User: The site on archaeal cytidylate kinase sets a mixed chemical problem. One part is a strand edge whose backbone groups want hydrogen-bonding partners. Beside it lies a greasy patch of isoleucine, phenylalanine and alanine, fringed by asparagines, with an aspartate and an arginine close by. A binder has to satisfy all of this at once. Here are the target and a 73-residue starting minibinder.
Target, cytidylate kinase: MIITVSGMIGSGKSTLGKGIAKRFNIDYISIGDVMRRMAEEMNMTLNQFSEYAETHPEIDKKIDHLQKKRIKKAKNCVVDGRLSAYFATNPDLRIWLNAPLKVRAKRVASRDNISVKEAIDRIIERERSERKRYKSIYNIDLDDLSIYDLVINTGIFDVDATINIASNAIENLNRN
Starting binder: MKDDKYILLVIIRGRFKDKNGKTRRRTAVRILKDEETNDVIVIFPDGRYKFPWVKNIKSLIELLIFFVKIFFN

Modelled complex:
């Protein structure tokens, strides 16, 4: 059972992914944690790392390789990552999380202990860079949500509601 | 119709197995909230429908789970 959780920065991907993994007793894989570790090893902020990757496509190809390797080893997992819906081989469910920029910025500001204004600026720049990279490297349009089976607005639904909605979809995948 | 008037709540596309056991995807259903009237609107490929008895978050979650069960069955 392979489930992908993707979405906008600060939309609650990790919270949903961990909630699903706990409820169904499966592995949780975070591609965002891989990226943050790579940026730290290069003495870069995550935004600097994203901009660096715009001209260094080998970085995204390495992330893709690592993701595929981890999914194959785990066999049953939830994968938390922007491109996981595309790079996970035949996932059983693809989930995308939306939320308004203000909501996402408040979550990022609290998590990173920065102002909401600074969080907004970081989100806008990182999403611009990722959208450019994924279009240029893979010809993927991140705004095209047609690949996803379920899209949820986490500005409206809290963590428990979001987990409940996603879990019902997962439970019904095996009924027929 | 302006995008600022409506809040996207959920998109449900779902998956099902056909008579041959092959996994297929349904046409998406979009569930919106009209910020001006507070109405919950469900958009199917063939039209849109209001759900005026959906007045709170609990009844909204119940409606969404109902559609999830249909679309993932």
């Amino acid at each position: 059972m392979i489930i992908t959780v993707s979405g906008m920065i600060g939309s609650g991907k990790s919270t949903l992914g961990k909630g699903i993994a706990k409820r169904f007793n499966i592995d949780y894989i975070s591609i965002g944690d891989v990226m943050r570790r790579m940026a730290e090893e290069m003495n870069m902020t995550l935004n600097q790392f994203s901009e660096y990757a715009e001209t260094h496509p080998e970085i995204d190809k390495k992330i893709d390789h690592l993701q595929k390797k981890r999914i194959k080893k785990a066999k049953n997992c939830v994968v938390d990552g922007r491109l996981s819906a595309y790079f996970a081989t035949n996932p059983d469910l693809r989930i995308w999380l939306n939320a308004p920029l203000k909501v996402r910025a408040k979550r990022v500001a609290s998590r990173d202990n920065i102002s909401v204004k600074e969080a907004i600026d970081r989100i806008i720049e990182r999403e611009r860079s990722e959208r450019k990279r994924y279009k240029s490297i893979y010809n993927i349009d991140l705004d095209d949500l047609s690949i996803y089976d379920l899209v949820i607005n986490t500005g409206i639904f809290d963590v428990d509601a979001t987990i409940n909605i996603a879990s019902n979809a997962i439970e019904n995948l095996n009924r027929n | 119709m302006k995008d600022d008037k409506y809040i996207l709540l959920v998109i449900i596309r779902g998956r099902f197995k056909d008579k041959n056991g092959k996994t297929r995807r349904r046409t998406a259903v979009r569930i919106l909230k009209d910020e001006e009237t507070n109405d919950v609107i469900v958009i199917f490929p063939d039209g849109r429908y209001k759900f005026p008895w959906v007045k709170n978050i609990k009844s909204l979650i119940e409606l969404l789970i109902f559609f999830v069960k249909i679309f993932f069955n």
How does the starting binder meet the site?

Expert: Its strand 1 pairs with the target's strand: binder Leu9 with target Asn153, Ile11 with Val151, and Arg13 and Gly14 with Asp149. Its helix 1 covers the greasy patch, with Ile57, Leu60, Ile61 and Leu64 against target Phe157, and Phe72 near Leu93, Ala169 and Leu173. Arg15 and Arg25 form salt bridges with Asp149. None of these designs has been made or assayed; structures and binding outcomes alike are computed.

User: Take four mutations in strand 1: I11L, I12V, R13A and R15E. What happens?

Expert: The variant is a far poorer predicted binder, so the start remains the best design so far. Arg13 originally bonds to the backbone of target Ser146, and Arg15 pairs with Asp149. The new interface can't be modelled reliably. A likely factor is charge: two arginines near an aspartate are gone, and one has become acidic.

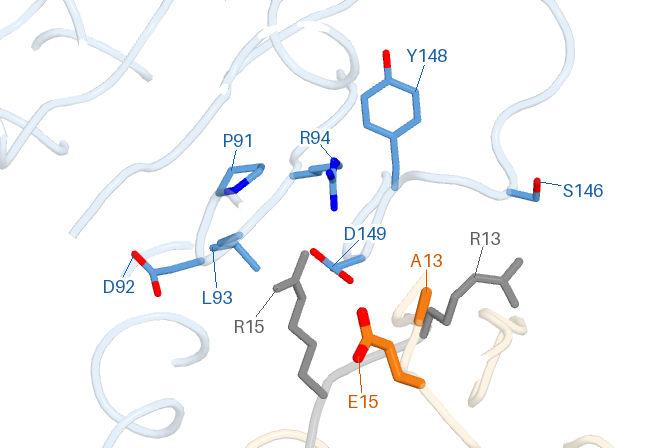
R13A and R15E near target Ser146, Tyr148, Asp149 and Arg94, with the variant laid onto the earlier pose; old side chains are gray, new ones orange and target residues blue. In every panel, a dashed line is a polar contact in that particular model; the description keeps to bonds found in a majority of the models.

User: Now helix 1 of the best design so far, with I65N and F72D together?

Expert: This one ranks far worse in the prediction, and nothing is carried forward. Ile65 rests on target Asn168, while Phe72 touches Leu93, Asp149, Ala169 and Leu173. No trustworthy new placement emerges. Plausibly, Asp72 puts a negative charge near Asp149 and among nonpolar side chains.

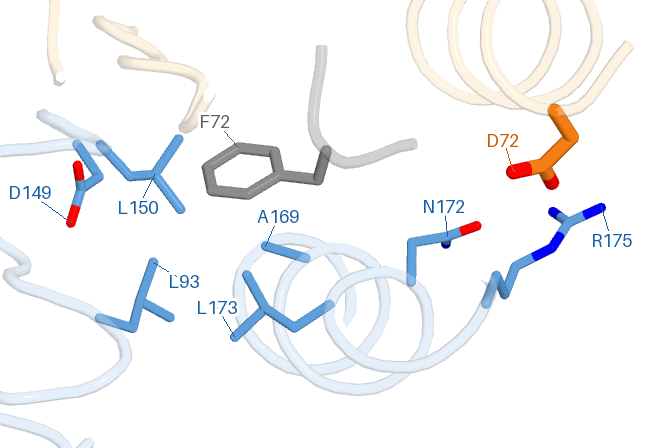
F72D near target Leu93, Asp149, Ala169 and Leu173, with the variant laid onto the earlier pose.

User: What about L8N in strand 1 with I57V in helix 1?

Expert: The pair comes out far behind in the prediction; the best design so far stands. Asn8 keeps the backbone bond to target Asn153, but Val57 loses Ile57's contact with Phe157. Phe72 also loses Leu173. Valine's shorter side chain may be part of the reason, though the two mutations can't be separated.

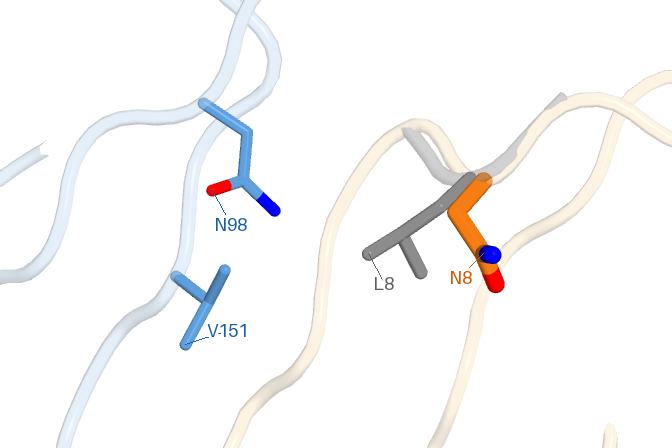
L8N beside target Asn98 and Val151.

User: And L9K in the strand, plus I65G in the helix?

Expert: That variant is predicted to destabilize the complex strongly, so it is set aside. Leu9 sits against target Ile156 and Phe157 while its backbone pairs with Asn153; Ile65 covers Asn168. The model offers no dependable new contacts. A charged lysine probably suits that nonpolar pocket badly, and glycine removes a side chain altogether.

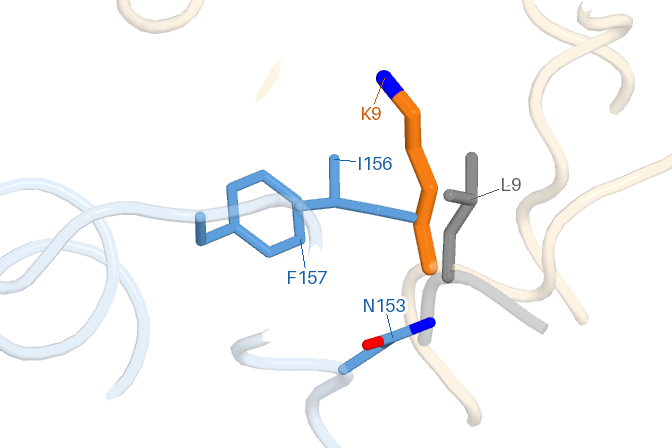
L9K near target Asn153, Ile156 and Phe157.

User: Suppose the best design so far takes V10P and R15Y in strand 1, K69S in helix 1 and N73V at the chain's end.

Expert: Predicted binding is far poorer, and the mutations are dropped. Val10 touches target Phe157 and Arg15 pairs with Asp149, whereas Lys69 and Asn73 make only marginal contacts near Asn172. The new interface is too uncertain to describe. Proline lacks the backbone N-H a strand uses for pairing, which may contribute.

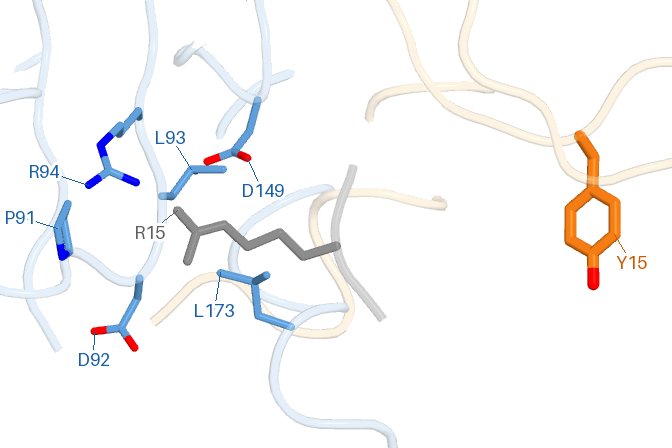
R15Y near target Pro91, Asp92, Arg94, Asp149 and Leu173, with the variant laid onto the earlier pose.

User: Does I57M with K69M, both in helix 1, change anything?

Expert: Hardly: the variant ranks level with the best design so far in the prediction and doesn't replace it. Met57 keeps target Phe157 and adds Ile156. Met69 still only grazes Asn172. Gly14 loses its backbone pairing with Asp149, while Arg13 gains a bond to the backbone of Tyr148. Methionine is also nonpolar and of similar size, which may be why it is tolerated.

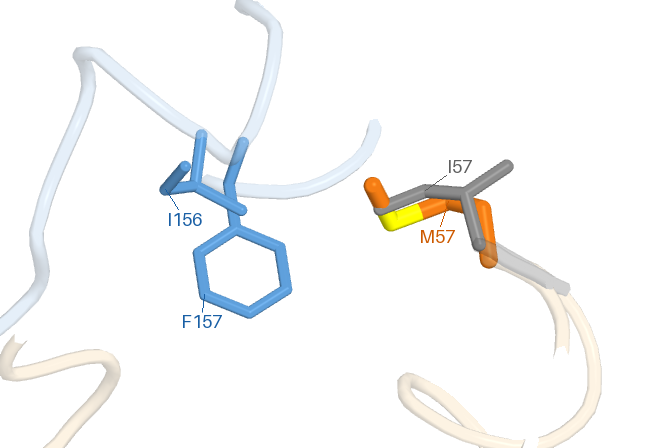
I57M against target Ile156 and Phe157.

User: Next, I11R and R15L in strand 1, with I61M and I65T in helix 1?

Expert: Again the predicted binding is about equal, so the best design so far is kept. Arg11 retains its pairing and contact with target Val151 and adds bonds to the backbones of Leu145 and Tyr148. Leu15 gives up the Asp149 salt bridge for Leu173. Met61 keeps Phe157 and Ala161 and reaches Ile165, while Thr65 just brushes Asn168. Gains and losses may offset each other.

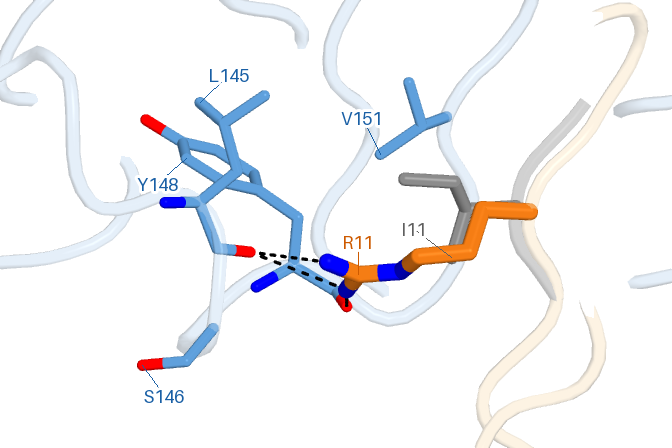
I11R near target Leu145, Ser146, Tyr148 and Val151.

User: What do L9I in the strand and V68A in the helix do?

Expert: They make a poorer predicted binder, and neither is adopted. Ile9 holds everything Leu9 had: the pairing with target Asn153 and contact with Ile156 and Phe157. Ala68 meets Asn168 and Ala169 only weakly, where Val68 sat firmly against both. The smaller alanine is a reasonable suspect, not a proven one.

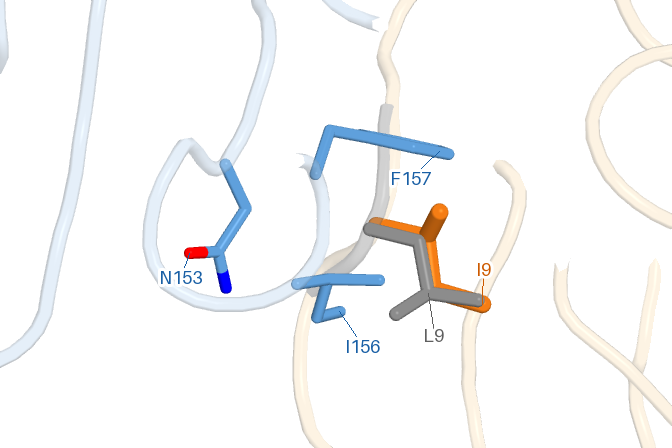
L9I beside target Asn153, Ile156 and Phe157.

User: Try I11G and R15K, both in strand 1.

Expert: The variant ranks far worse in the prediction; the best design so far is unchanged. Gly11 still pairs with target Val151 through its backbone but no longer touches its side chain. Lys15 bonds to the backbone of Asp92 and loses the salt bridge with Asp149. Glycine's missing side chain probably costs nonpolar contact.

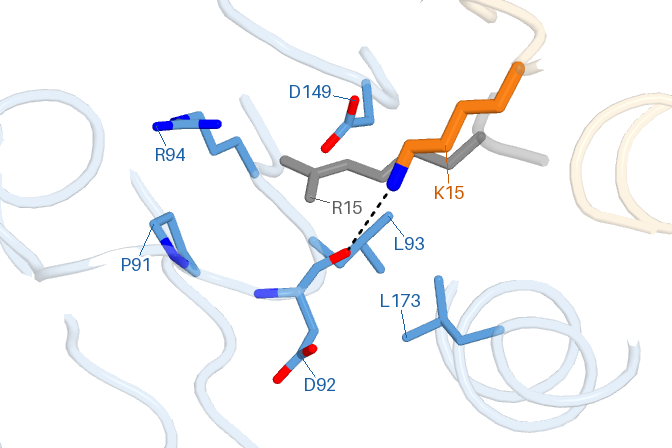
R15K near target Pro91, Asp92, Arg94 and Asp149.

User: Four more in strand 1: I7A, L8F, L9M and G14L?

Expert: Together they are predicted to destabilize the complex, and all four are left out. Phe8 gains contact with target Asn98, Val151, Ile152 and Asn153, and Met9 matches Leu9. Against that, Ala7 nearly loses Ile156, Leu14 loses the pairing with Asp149, and Arg15 loses its bond to the backbone of Pro91. The contacts point both ways and don't settle the cause.

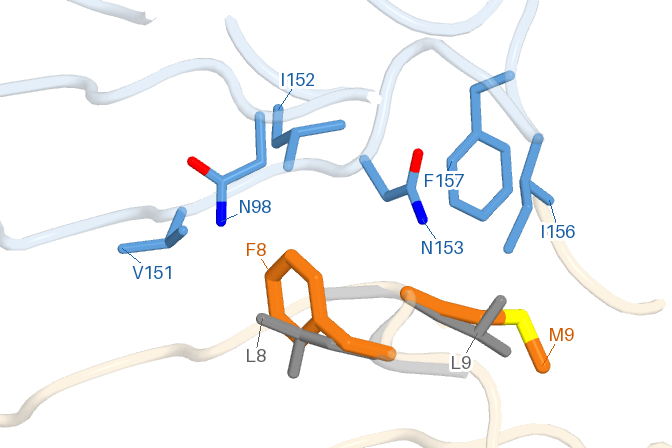
L8F and L9M near target Asn98, Val151, Asn153, Ile156 and Phe157.

User: How does I7P fare with R25L, which lies in strand 2?

Expert: It falls far behind in the prediction, so neither mutation is kept. Arg25 bonds to the backbones of target Ser146, Ile147 and Tyr148 and pairs with Asp149; Leu25 only skims Asp149. Pro7 no longer reaches Ile156. Proline's rigid backbone may disturb the strand, but the pair leaves the blame open.

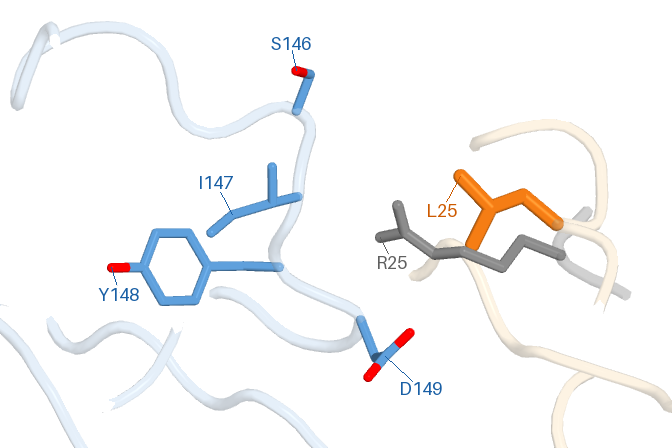
R25L near target Ser146, Ile147, Tyr148 and Asp149.

User: And R15K, R25P, K50I in strand 4 and F72Y in helix 1?

Expert: No real change: predicted binding is on a par, and the best design so far holds its place. Lys15 and Pro25 lose their target contacts, and position 50 has none before or after. Tyr72 keeps target Leu93 and Ala169, loses Leu173, and bonds to the backbone of Asp149. Arg13 and Arg26 also gain backbone bonds, which perhaps compensate.

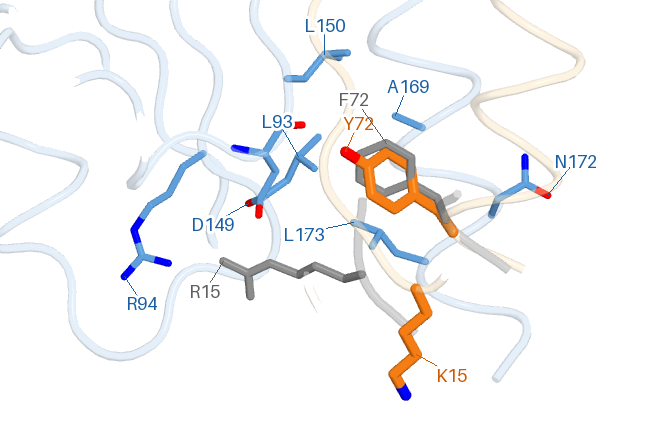
R15K and F72Y near target Leu93, Arg94, Asp149, Ala169 and Leu173.

User: What if both strand arginines turn acidic, R13E with R15E?

Expert: The variant comes out behind in the prediction and is not carried forward. Glu13 keeps its backbone pairing with target Asp149 and touches Tyr148, but the bond to Ser146's backbone is gone. Glu15 makes no lasting contact. Repulsion between the new negative charges and Asp149 is the likely reason.

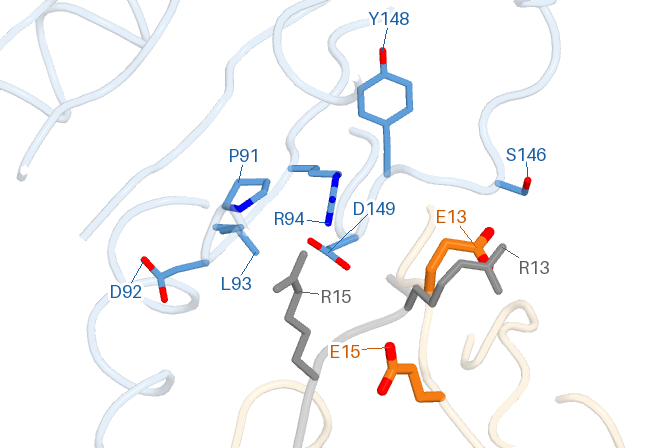
R13E and R15E near target Arg94, Ser146, Tyr148 and Asp149.

User: Consider I12L and G14T in strand 1, with I61F and K69R in helix 1.

Expert: This is a poorer predicted binder, and the best design so far stays in place. Phe61 leaves target Phe157 for Asn164 and Ile165, though it keeps Ala161. Arg69 gains Asn172, Leu12 matches Ile12's light contacts, and Thr14 loses the pairing with Asp149. Phenylalanine may be too bulky for Ile61's place, but four mutations share the result.

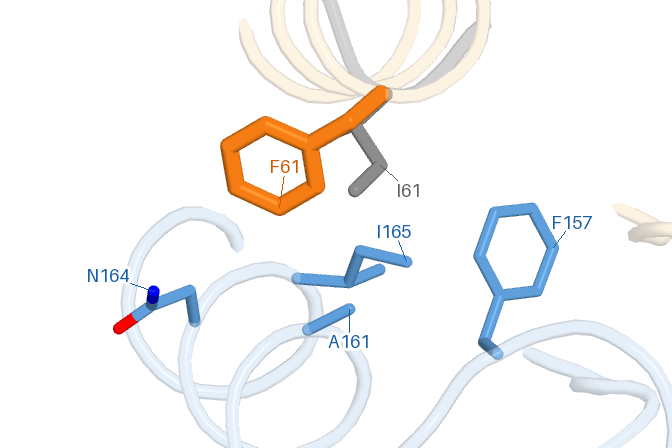
I61F near target Phe157, Ala161, Asn164 and Ile165.

User: Now four in helix 1: L60A, I65L, K69L and F72T?

Expert: Predicted binding worsens, and the set is discarded. The binder shifts on the target. Ala60 loses Phe157, and Thr72 loses everything Phe72 touched. Leu65 keeps Asn168 and adds Ala169, while Leu69 settles on Asn172. Two large nonpolar side chains have shrunk, which probably outweighs those gains.

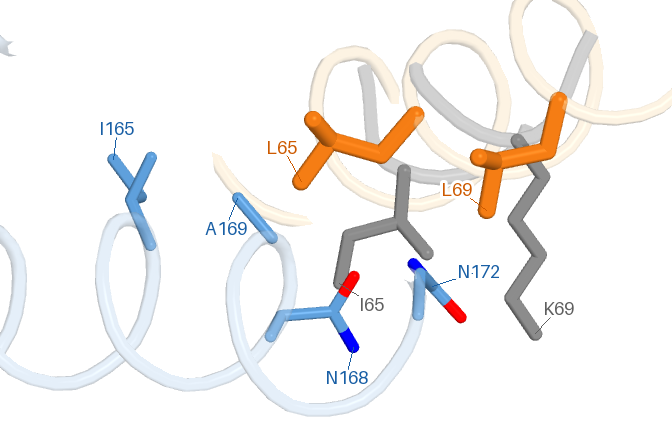
I65L and K69L near target Ile165, Asn168, Ala169 and Asn172, with the old binder laid onto the new pose.

User: What about I7T and V10A in strand 1, F51L in a loop and I65L in helix 1?

Expert: The variant comes out ahead in the prediction and becomes the best design so far, so all four mutations are carried forward. Leu65 keeps target Asn168 and adds Ile165; Ile57 gains Ile156, and Leu64 gains Ile165. Thr7 and Ala10 touch less than before, and position 51 makes no contact either way. Fuller nonpolar contact along the helix may explain the gain, but no single mutation can claim it.

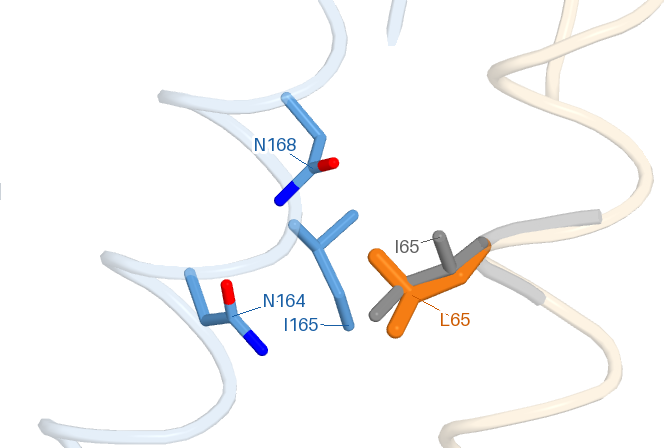
I65L near target Asn164, Ile165 and Asn168.

User: On that new design, what do L8Y in the strand and I61Q in the helix do?

Expert: They rank worse in the prediction, so the previous design remains the best. Tyr8 keeps the backbone bond to target Asn153, and Gln61 still touches Phe157 and Ala161. The contacts therefore explain little. Gln61's polar group in a nonpolar spot is one possible reason.

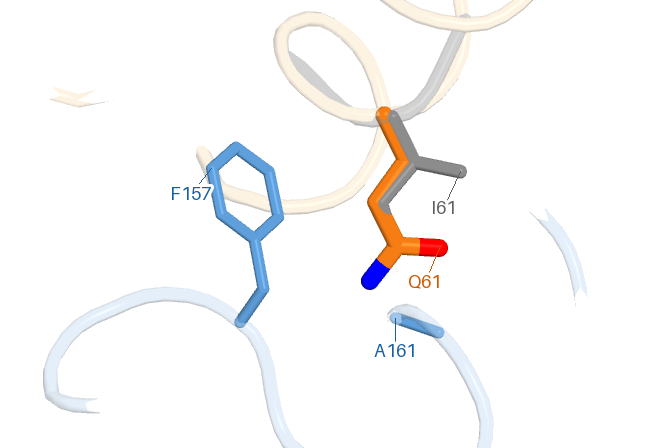
I61Q against target Phe157 and Ala161.

User: And G14S with R25L, again on the best design so far?

Expert: The pair is predicted to stabilize the complex; it becomes the best design so far, and both mutations are carried forward. This is despite Leu25 losing Arg25's backbone bonds and its salt bridge with target Asp149. Ser14 has no lasting contact, where Gly14 only skimmed Asp149. Arg15 gains a bond to the backbone of Ser146, but the contacts don't really account for the improvement.

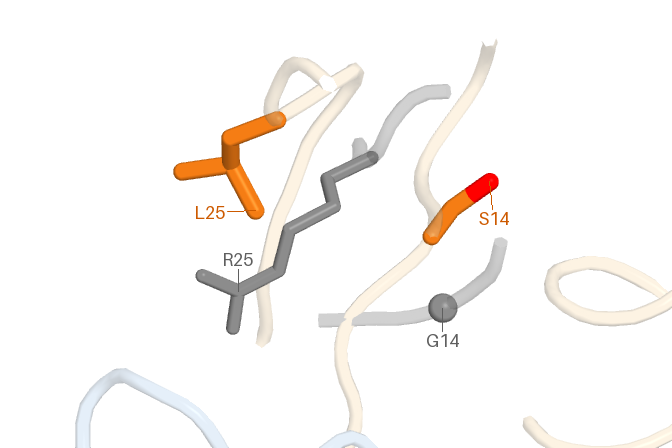
G14S and R25L, with the old binder laid onto the new pose and no target residue close enough to be drawn.

User: Which design ends up best overall?

Expert: That last variant does, and it is a far better predicted binder than the start. It combines I7T, V10A, G14S, R25L, F51L and I65L.
Best design: MKDDKYTLLAIIRSRFKDKNGKTRLRTAVRILKDEETNDVIVIFPDGRYKLPWVKNIKSLIELLLFFVKIFFN

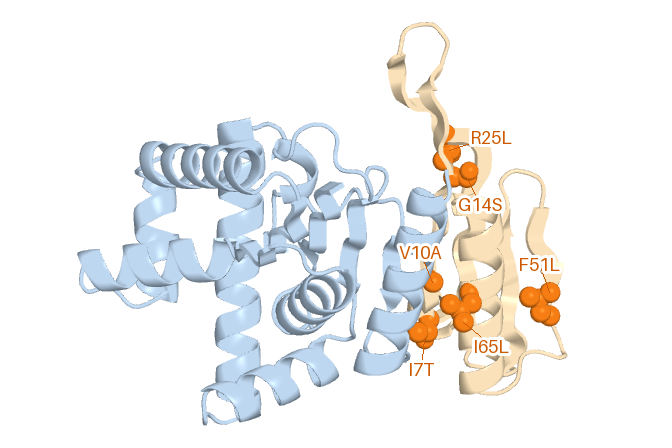
The whole final complex, with the target pale blue, the binder pale orange and the side chains that differ from the start shown as orange spheres.

User: So what does this target want from a binder?

Expert: The predictions favor a strand that pairs with target Val151 and Asn153, backed by a nonpolar helix. At position 9, leucine is the safest choice: the lysine variant falls far behind, and even those with isoleucine or methionine rank worse, though always alongside other mutations. Position 11 wants a side chain that reaches Val151; isoleucine does, arginine is tolerated in company, and the glycine variant does badly.

On the helix, positions 57, 60, 61 and 64 should stay nonpolar to cover Phe157. Methionine passes at 57 and 61, while the variants with phenylalanine or glutamine at 61 rank worse. Leucine at 65 appears in the improved design but also in a poorer one, so its benefit depends on its neighbors. Position 72 favors a large aromatic: tyrosine holds level, whereas the variants with aspartate or threonine lose ground.

Near Asp149, avoid acidic side chains at 13 and 15. Arginine at 13 is the better-supported choice, since both variants that replace it rank worse. Arg15 is less clear-cut, because leucine and lysine each appear in a variant that holds level. Arg25 looks important from its contacts, yet the best design does without it. A contact list suggests where to look, but it doesn't decide the prediction.